Mutating a minibinder against a Nonomuraea nucleoside-triphosphatase

Target, the Nonomuraea nucleoside-triphosphatase: MLTAPPRTGKTTVVRRLAELLRAADVPVRGFLSDEVREHGRRAGFTVEEFGGRKAVMAHVSWVTGPRIGRYGVNVPAFERVALPAIDRALTTKGAVALIDEIGPMELLSPAFLPRCLTLFEAGVPVVATIHQRSHPAVRSRIEAELITVTPRNRDDLPETLRRLLTA

Starting binder: MIDKEDALKIAKELIIKKLKIKESQIPNEYAVVYKLPDGSFLVVIVLSLNKDEHYAFMILLDENGKKLYFEEINE

Predicted starting complex, target first:
Amino acid sequence: MLTAPPRTGKTTVVRRLAELLRAADVPVRGFLSDEVREHGRRAGFTVEEFGGRKAVMAHVSWVTGPRIGRYGVNVPAFERVALPAIDRALTTKGAVALIDEIGPMELLSPAFLPRCLTLFEAGVPVVATIHQRSHPAVRSRIEAELITVTPRNRDDLPETLRRLLTA
Amino acid sequence: MIDKEDALKIAKELIIKKLKIKESQIPNEYAVVYKLPDGSFLVVIVLSLNKDEHYAFMILLDENGKKLYFEEINE
Repeated sequence: MLTAPPRTGKTTVVRRLAELLRAADVPVRGFLSDEVREHGRRAGFTVEEFGGRKAVMAHVSWVTGPRIGRYGVNVPAFERVALPAIDRALTTKGAVALIDEIGPMELLSPAFLPRCLTLFEAGVPVVATIHQRSHPAVRSRIEAELITVTPRNRDDLPETLRRLLTA
Repeated sequence: MIDKEDALKIAKELIIKKLKIKESQIPNEYAVVYKLPDGSFLVVIVLSLNKDEHYAFMILLDENGKKLYFEEINE
């Protein structure tokens, strides 16, 4: 699992890892989050399955439903992208699963963490990013190595992880 | 040992004490309880007291309901 303070480059590490895996003809499954920016400011987040669907999962303008910080969260939109992405990782022979991110917003889905745990137990090679605020509650309950992303290691991590996942 | 319903109740009591509110002010909206492989419980609760007061909490309880972790989520 990867953790870092915000803006340290967790998602960049995951994107680079996906590129290296695909260049090695390894099937990549799972999903990744990105920012929605409006007028130079972060206004929300997207969720996108590798090679698949994309949706806005959180936005500052959404005033109904659950909120975390200043963002309304569209849990069904997240689930429609993320849950099938995990299921496809489980059913694709030779796949590596990349999960960006296990965080408070994603954990509003009742099905998400059980699906992740199933994926971890299935023997599929998995790299997951974990939100720093959910780290203490989740880390000790999931058997996984924790790697902290830093400016010193972030450029080397994608190749290091590729070697571990394909060895 | 507790079940998921017990875990939710304990988590709500912690929030009531933290925010000094009544149980009736905690709607059942978006309360998610996970039972983890080691028997502990992760509870995520989101509530709105009004248009301007929104809270989210992440709570970890052991298999007997003892608080292991309790944090307000601010993003």

All structures here were computer models, and all effects on binding were predicted from them, not measured.

The first mutant was E29M+V46A+E63K+Y69M. In the starting binder, Val46 lay against target Pro66, Arg67 and Leu108, while Tyr69 touched target Pro136 and Ala137 and hydrogen-bonded to the Arg133 backbone. Glu29 and Glu63 had no lasting contacts. The combination was predicted to strengthen binding and became the baseline. Ala46 kept only Pro66, Met69 kept only Pro136, and binder Leu42 replaced Met58 against Ala137. These contacts did not explain the gain.

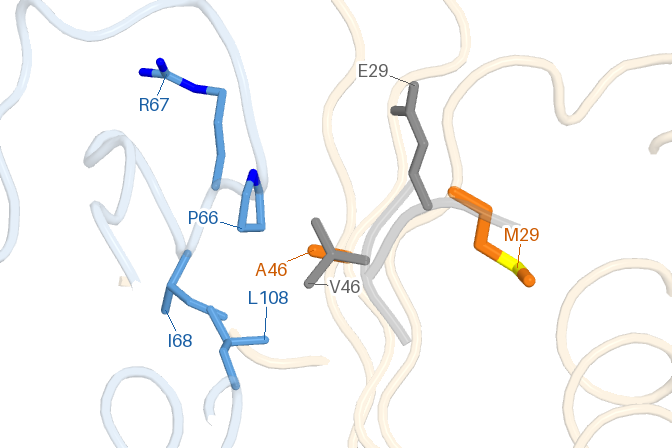
V46A and E29M near target Pro66, Arg67 and Leu108, with old side chains gray, new ones orange and target residues blue. Each close-up shows one of several predicted models, with close polar atoms joined by dashes; the text follows the consensus of the predictions, so the two can differ.

In Y34R+E75V, the outgoing Tyr34 had rested on target Leu107, Pro110, Leu113 and Pro114 and hydrogen-bonded to the backbone of Leu107 and Ser109. Binder Glu75 had touched target Ile68 and Tyr71. Predicted binding weakened sharply, and the mutant could not be placed reliably on the target. Arginine's long, positive side chain may have suited that leucine- and proline-rich patch poorly.

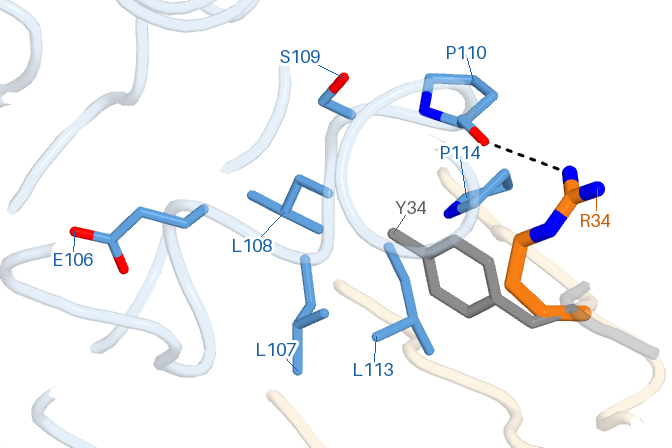
Y34R beside target Leu107, Ser109, Pro110, Leu113 and Pro114.

Y30F+D38L changed binder Tyr30, which touched target Pro66 and Leu108 and hydrogen-bonded to the Leu108 backbone, and Asp38, which grazed target Ser140. The pair was predicted to weaken binding greatly. Phe30 kept the packing but, lacking a hydroxyl, lost the hydrogen bond, and Leu38 found no partner. The missing bond was a plausible cause, though not tested alone.

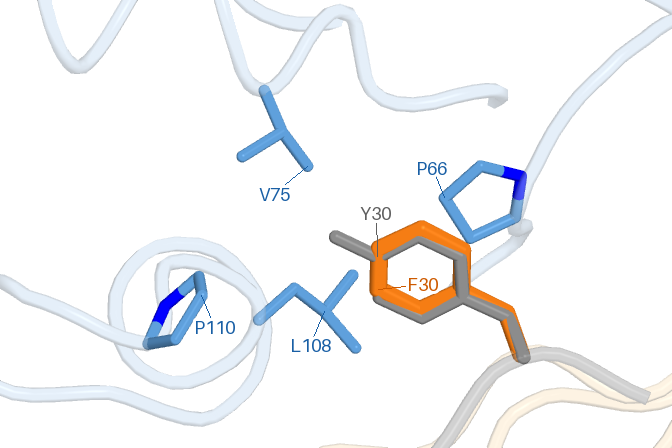
Y30F with target Pro66, Val75, Leu108 and Pro110.

Next came L36R+A46S+L60Y+E75S. Binder Leu36 and Leu60 had both touched target Ala137, Ala46 had met Pro66, and Glu75 had met Ile68 and Tyr71. Predicted binding weakened. Yet new hydrogen bonds joined Arg36 to target Ser140 and the Pro136 backbone, Ser46 to the Arg67 backbone, and Tyr60 to the Ala137 backbone. Ser75 lost Tyr71, and binder Pro37 and Leu42 left target Leu117 and Ala137, respectively. Polar groups must shed water to pair up, so the bonds perhaps did not repay the lost packing.

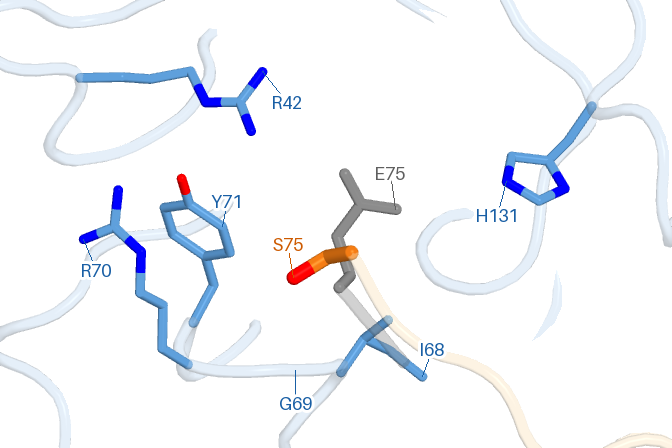
E75S near target Ile68, Arg70 and Tyr71.

Y34R+M58F replaced binder Tyr34, on the patch around target Leu107, and Met58, which touched target Pro104. The prediction was for much weaker binding, again without a dependable bound structure. Arginine at binder position 34 was common to both such cases, making it the likelier cause.

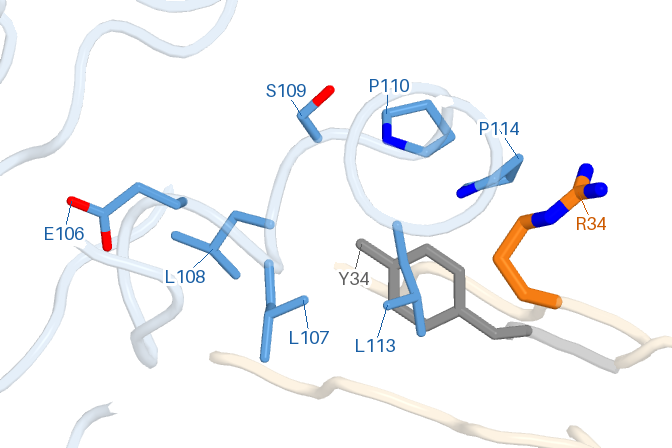
Y34R among target Leu107, Pro110, Leu113 and Pro114.

L36K+P37I altered neighbours: binder Leu36, on target Ala137, and Pro37, on target Leu117 and Arg141. This mutant was predicted to weaken binding substantially. Lys36 hydrogen-bonded to Ser140 and the Ala137 backbone but brought positive charge against Arg141. Ile37 lost Leu117, and binder Met58 left target Pro104. Charge repulsion or a loop loosened by losing proline could have contributed.

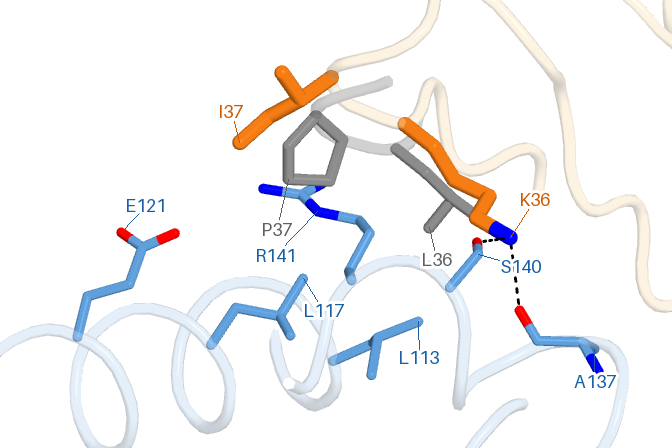
L36K and P37I near target Leu117, Ala137, Ser140 and Arg141.

In Y30W+L36W+D38A+L60T, binder Tyr30 had engaged target Pro66 and Leu108, Leu36 and Leu60 had touched Ala137, and Asp38 had brushed Ser140. Weaker binding was predicted. Trp30 kept the Leu108 hydrogen bond and added target Val75, Trp36 reached Leu113, Leu117 and Arg141, Thr60 stayed on Ala137, and Ala38 had no partner. However, binder Pro37, Met58 and Glu75 lost target Leu117, Pro104 and Ile68, respectively, suggesting that the bulky rings shifted the fit.

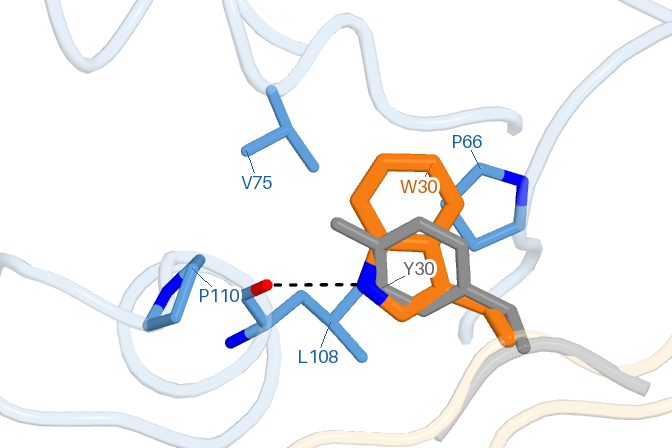
Y30W with target Pro66, Val75 and Leu108.

Y34D+A56E+L60Y+M69D replaced binder Tyr34 on the Leu107 patch, Ala56 at the edge of target Arg67 and Ile68, Leu60 on Ala137, and Met69 on Pro136. Together they were predicted to weaken binding. Asp34 retained only Leu113, Glu56 lay against target Ile68 and Pro104, and Asp69 scarcely reached Pro136. Tyr60 gained a hydrogen bond to Arg141. Placing several acids against nonpolar surface probably cost more than that bond returned.

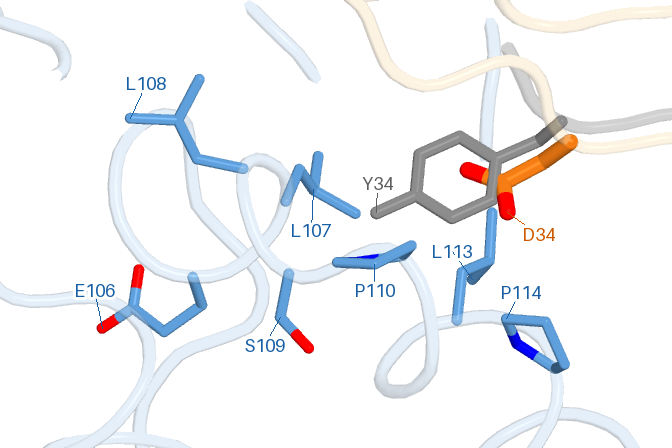
Y34D near target Leu107, Pro110, Leu113 and Pro114.

Y34E+E75M again removed binder Tyr34 from its patch, along with Glu75 from target Ile68 and Tyr71. Predicted binding was essentially unchanged, and the baseline stayed. Glu34 touched Leu113 and Pro114 without tyrosine's hydrogen bonds, while Met75 met target Ile68 and Met105. Either the tyrosine was more dispensable than it looked, or methionine's nonpolar packing offset its loss.

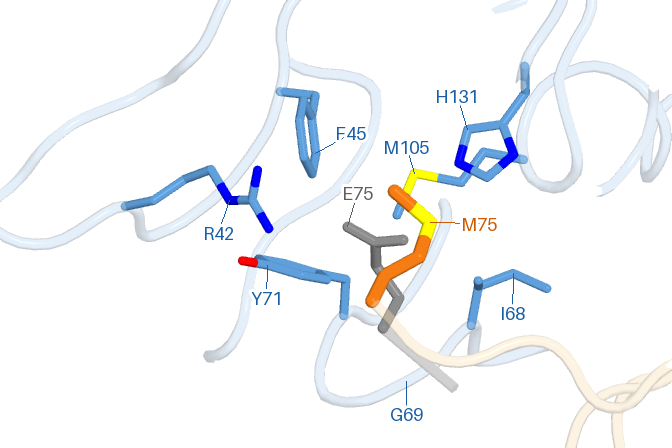
E75M near target Ile68, Tyr71 and Met105.

A11S+A31D+L47F+N74I changed binder residues that had no persistent target contacts. The predicted effect was about neutral, so the mutant was not kept. Ile74 just reached target Arg133, the other new residues stayed clear, and binder Ala46 lost target Pro66. The interface was probably little disturbed.

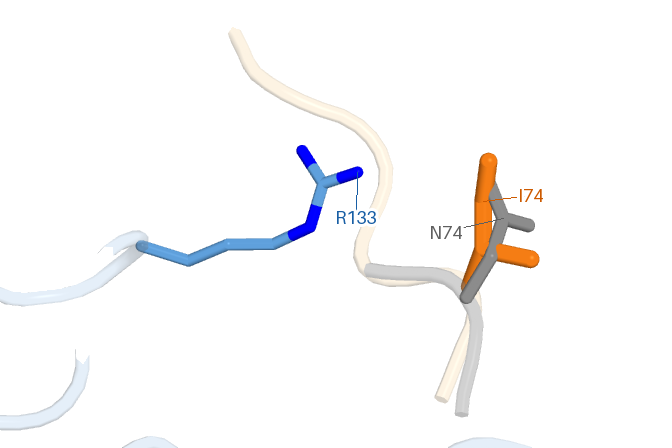
N74I beside target Arg133.

In V32S+V44T+M58F+E75R, binder Val32 had sat on target Leu108 and Pro110, and Val44 had skimmed Pro104, Leu107 and Leu108. Met58 had touched Pro104, and Glu75 Ile68 and Tyr71. A large weakening of binding was predicted. Ser32 and Thr44 hydrogen-bonded to the Leu107 backbone, Phe58 spread onto target Leu107, Arg133 and Ser134, and Arg75 met Phe45, Ile68 and Met105. But Ser32 lost Pro110, and binder Tyr30 lost its bond to Leu108. Making this nonpolar region more polar may have outweighed the additions.

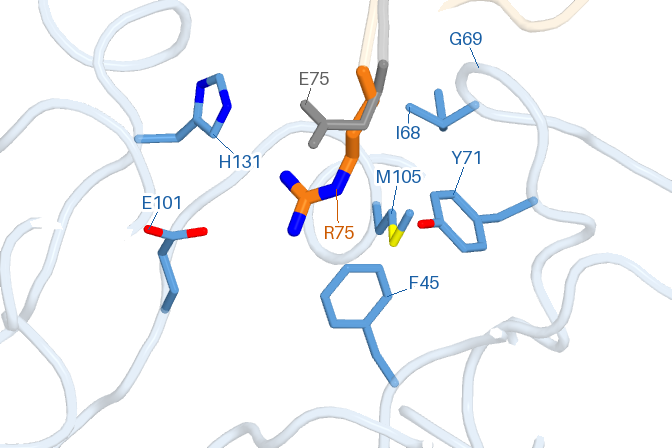
E75R near target Phe45, Ile68 and Met105.

I16L+Y34H paired a change at binder Ile16, a helix residue without steady target contact, with another replacement of Tyr34 on the Leu107 patch. It was predicted to strengthen binding and became the new baseline. His34 kept the Leu107 backbone bond and packing on Leu107, Pro110 and Leu113, giving up Ser109 and Pro114. A compact ring capable of hydrogen bonding may have fitted more comfortably, although Leu16, still off the interface, could have helped through the fold.

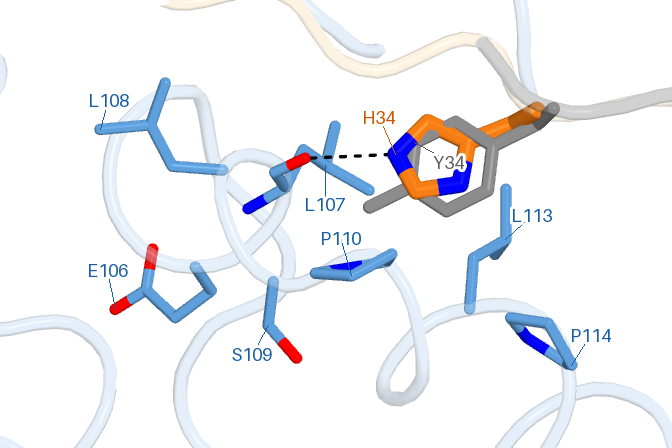
Y34H with target Leu107, Ser109, Pro110, Leu113 and Pro114.

Y30Q+L36A+P37A+L68D was made on this baseline, where binder Tyr30 engaged target Pro66 and Leu108, Leu36 touched Arg141, Pro37 touched Leu117, and Leu68 grazed Arg141. Predicted binding became far weaker. Gln30 kept only Pro66, Ala36 stayed on Arg141, and Ala37 and Asp68 had no lasting contacts. Binder Asp38 also lost the salt bridge to Arg141 that it made in this baseline. Losing anchors in separate regions was the likely reason.

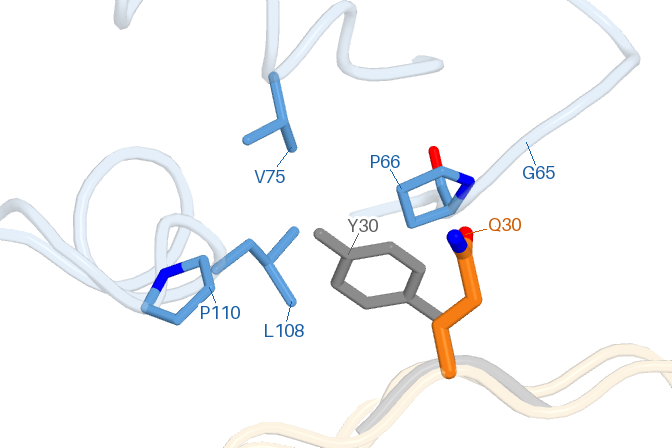
Y30Q near target Pro66, Val75 and Leu108.

In P37E+L60I+E71Y+I73W, binder Pro37 had touched target Leu117, Leu60 had met Ala137, Glu71 had brushed Arg133, and Ile73 had rested on Ile68 and Pro104. The mutant was predicted to weaken binding markedly. Glu37 formed a salt bridge with Arg141 but lost Leu117 and approached the like-charged target Glu121. Ile60 added Pro136, Tyr71 of the binder lay on Arg133, and Trp73 traded Ile68 for target His131 and Arg133. Binder Met58 lost Pro104, so crowding and repulsion were both possible causes.

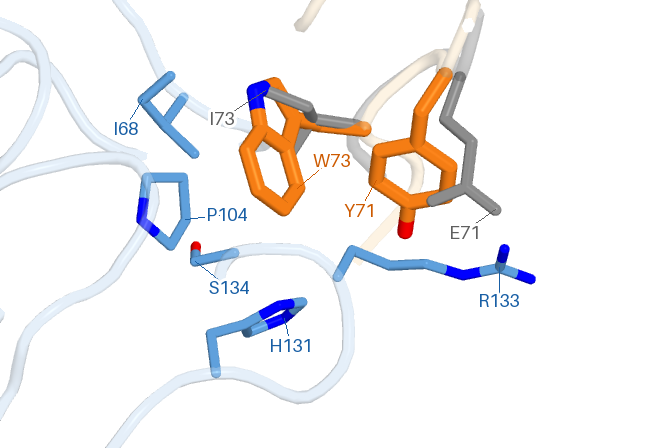
I73W and E71Y near target Ile68, Pro104, His131 and Arg133.

H54N+A56L changed binder His54, which lay on target Arg67, and Ala56, which lightly touched Arg67 and Ile68. Much weaker binding was predicted. Asn54 still met Arg67, and Leu56 gained packing on target Ile68 and Leu108. The contacts gave no clear explanation, though histidine's ring or alanine's small size may have mattered.

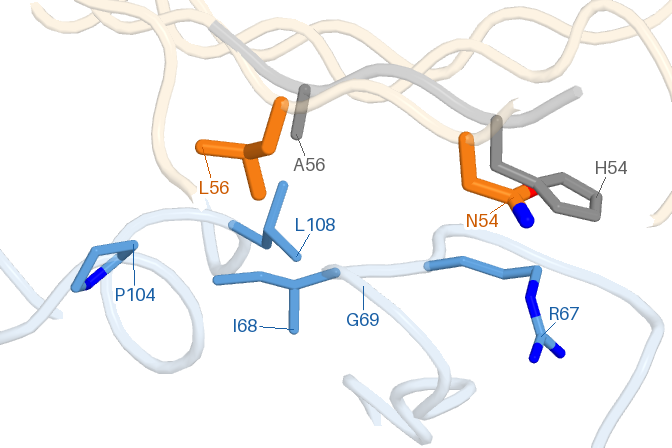
A56L and H54N near target Arg67, Ile68 and Leu108.

The best design was therefore E29M+V46A+E63K+Y69M+I16L+Y34H, with a confidently modelled interface and far stronger predicted binding than the start.

Its sequence: MIDKEDALKIAKELILKKLKIKESQIPNMYAVVHKLPDGSFLVVIALSLNKDEHYAFMILLDKNGKKLMFEEINE

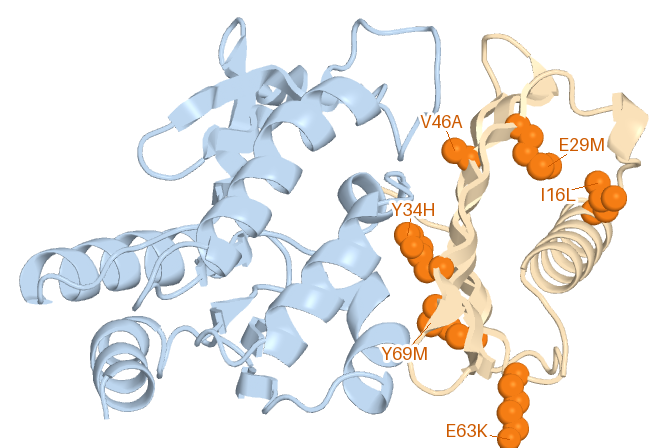
The final complex, with the target pale blue, the binder pale orange and side chains differing from the start as orange spheres.

The predictions favored a largely nonpolar binder sheet with a few well-placed polar groups, though mutations always came in combination, leaving individual preferences tentative. Binder position 30 suited a ring that hydrogen-bonded to the target Leu108 backbone, and position 32 a valine on Leu108 and Pro110. At position 34, histidine bonded to the Leu107 backbone did best. Binder Leu36, Asp38 and Ser40 surrounded target Arg141, supplying packing, opposite charge and a hydrogen bond, while Pro37 covered Leu117. Nonpolar binder Leu42, Leu60 and Met69 covered target Ala137 and Pro136, Met58 and Ile73 covered Pro104, and Ala46 and His54 met Pro66 and Arg67.

The predictions argued against arginine at binder position 34, positive charge at 36, replacing Pro37, enlarging Ala56, and hydroxyl side chains at 32 and 44. Extra hydrogen bonds or bulk were not favored when existing packing was lost in exchange.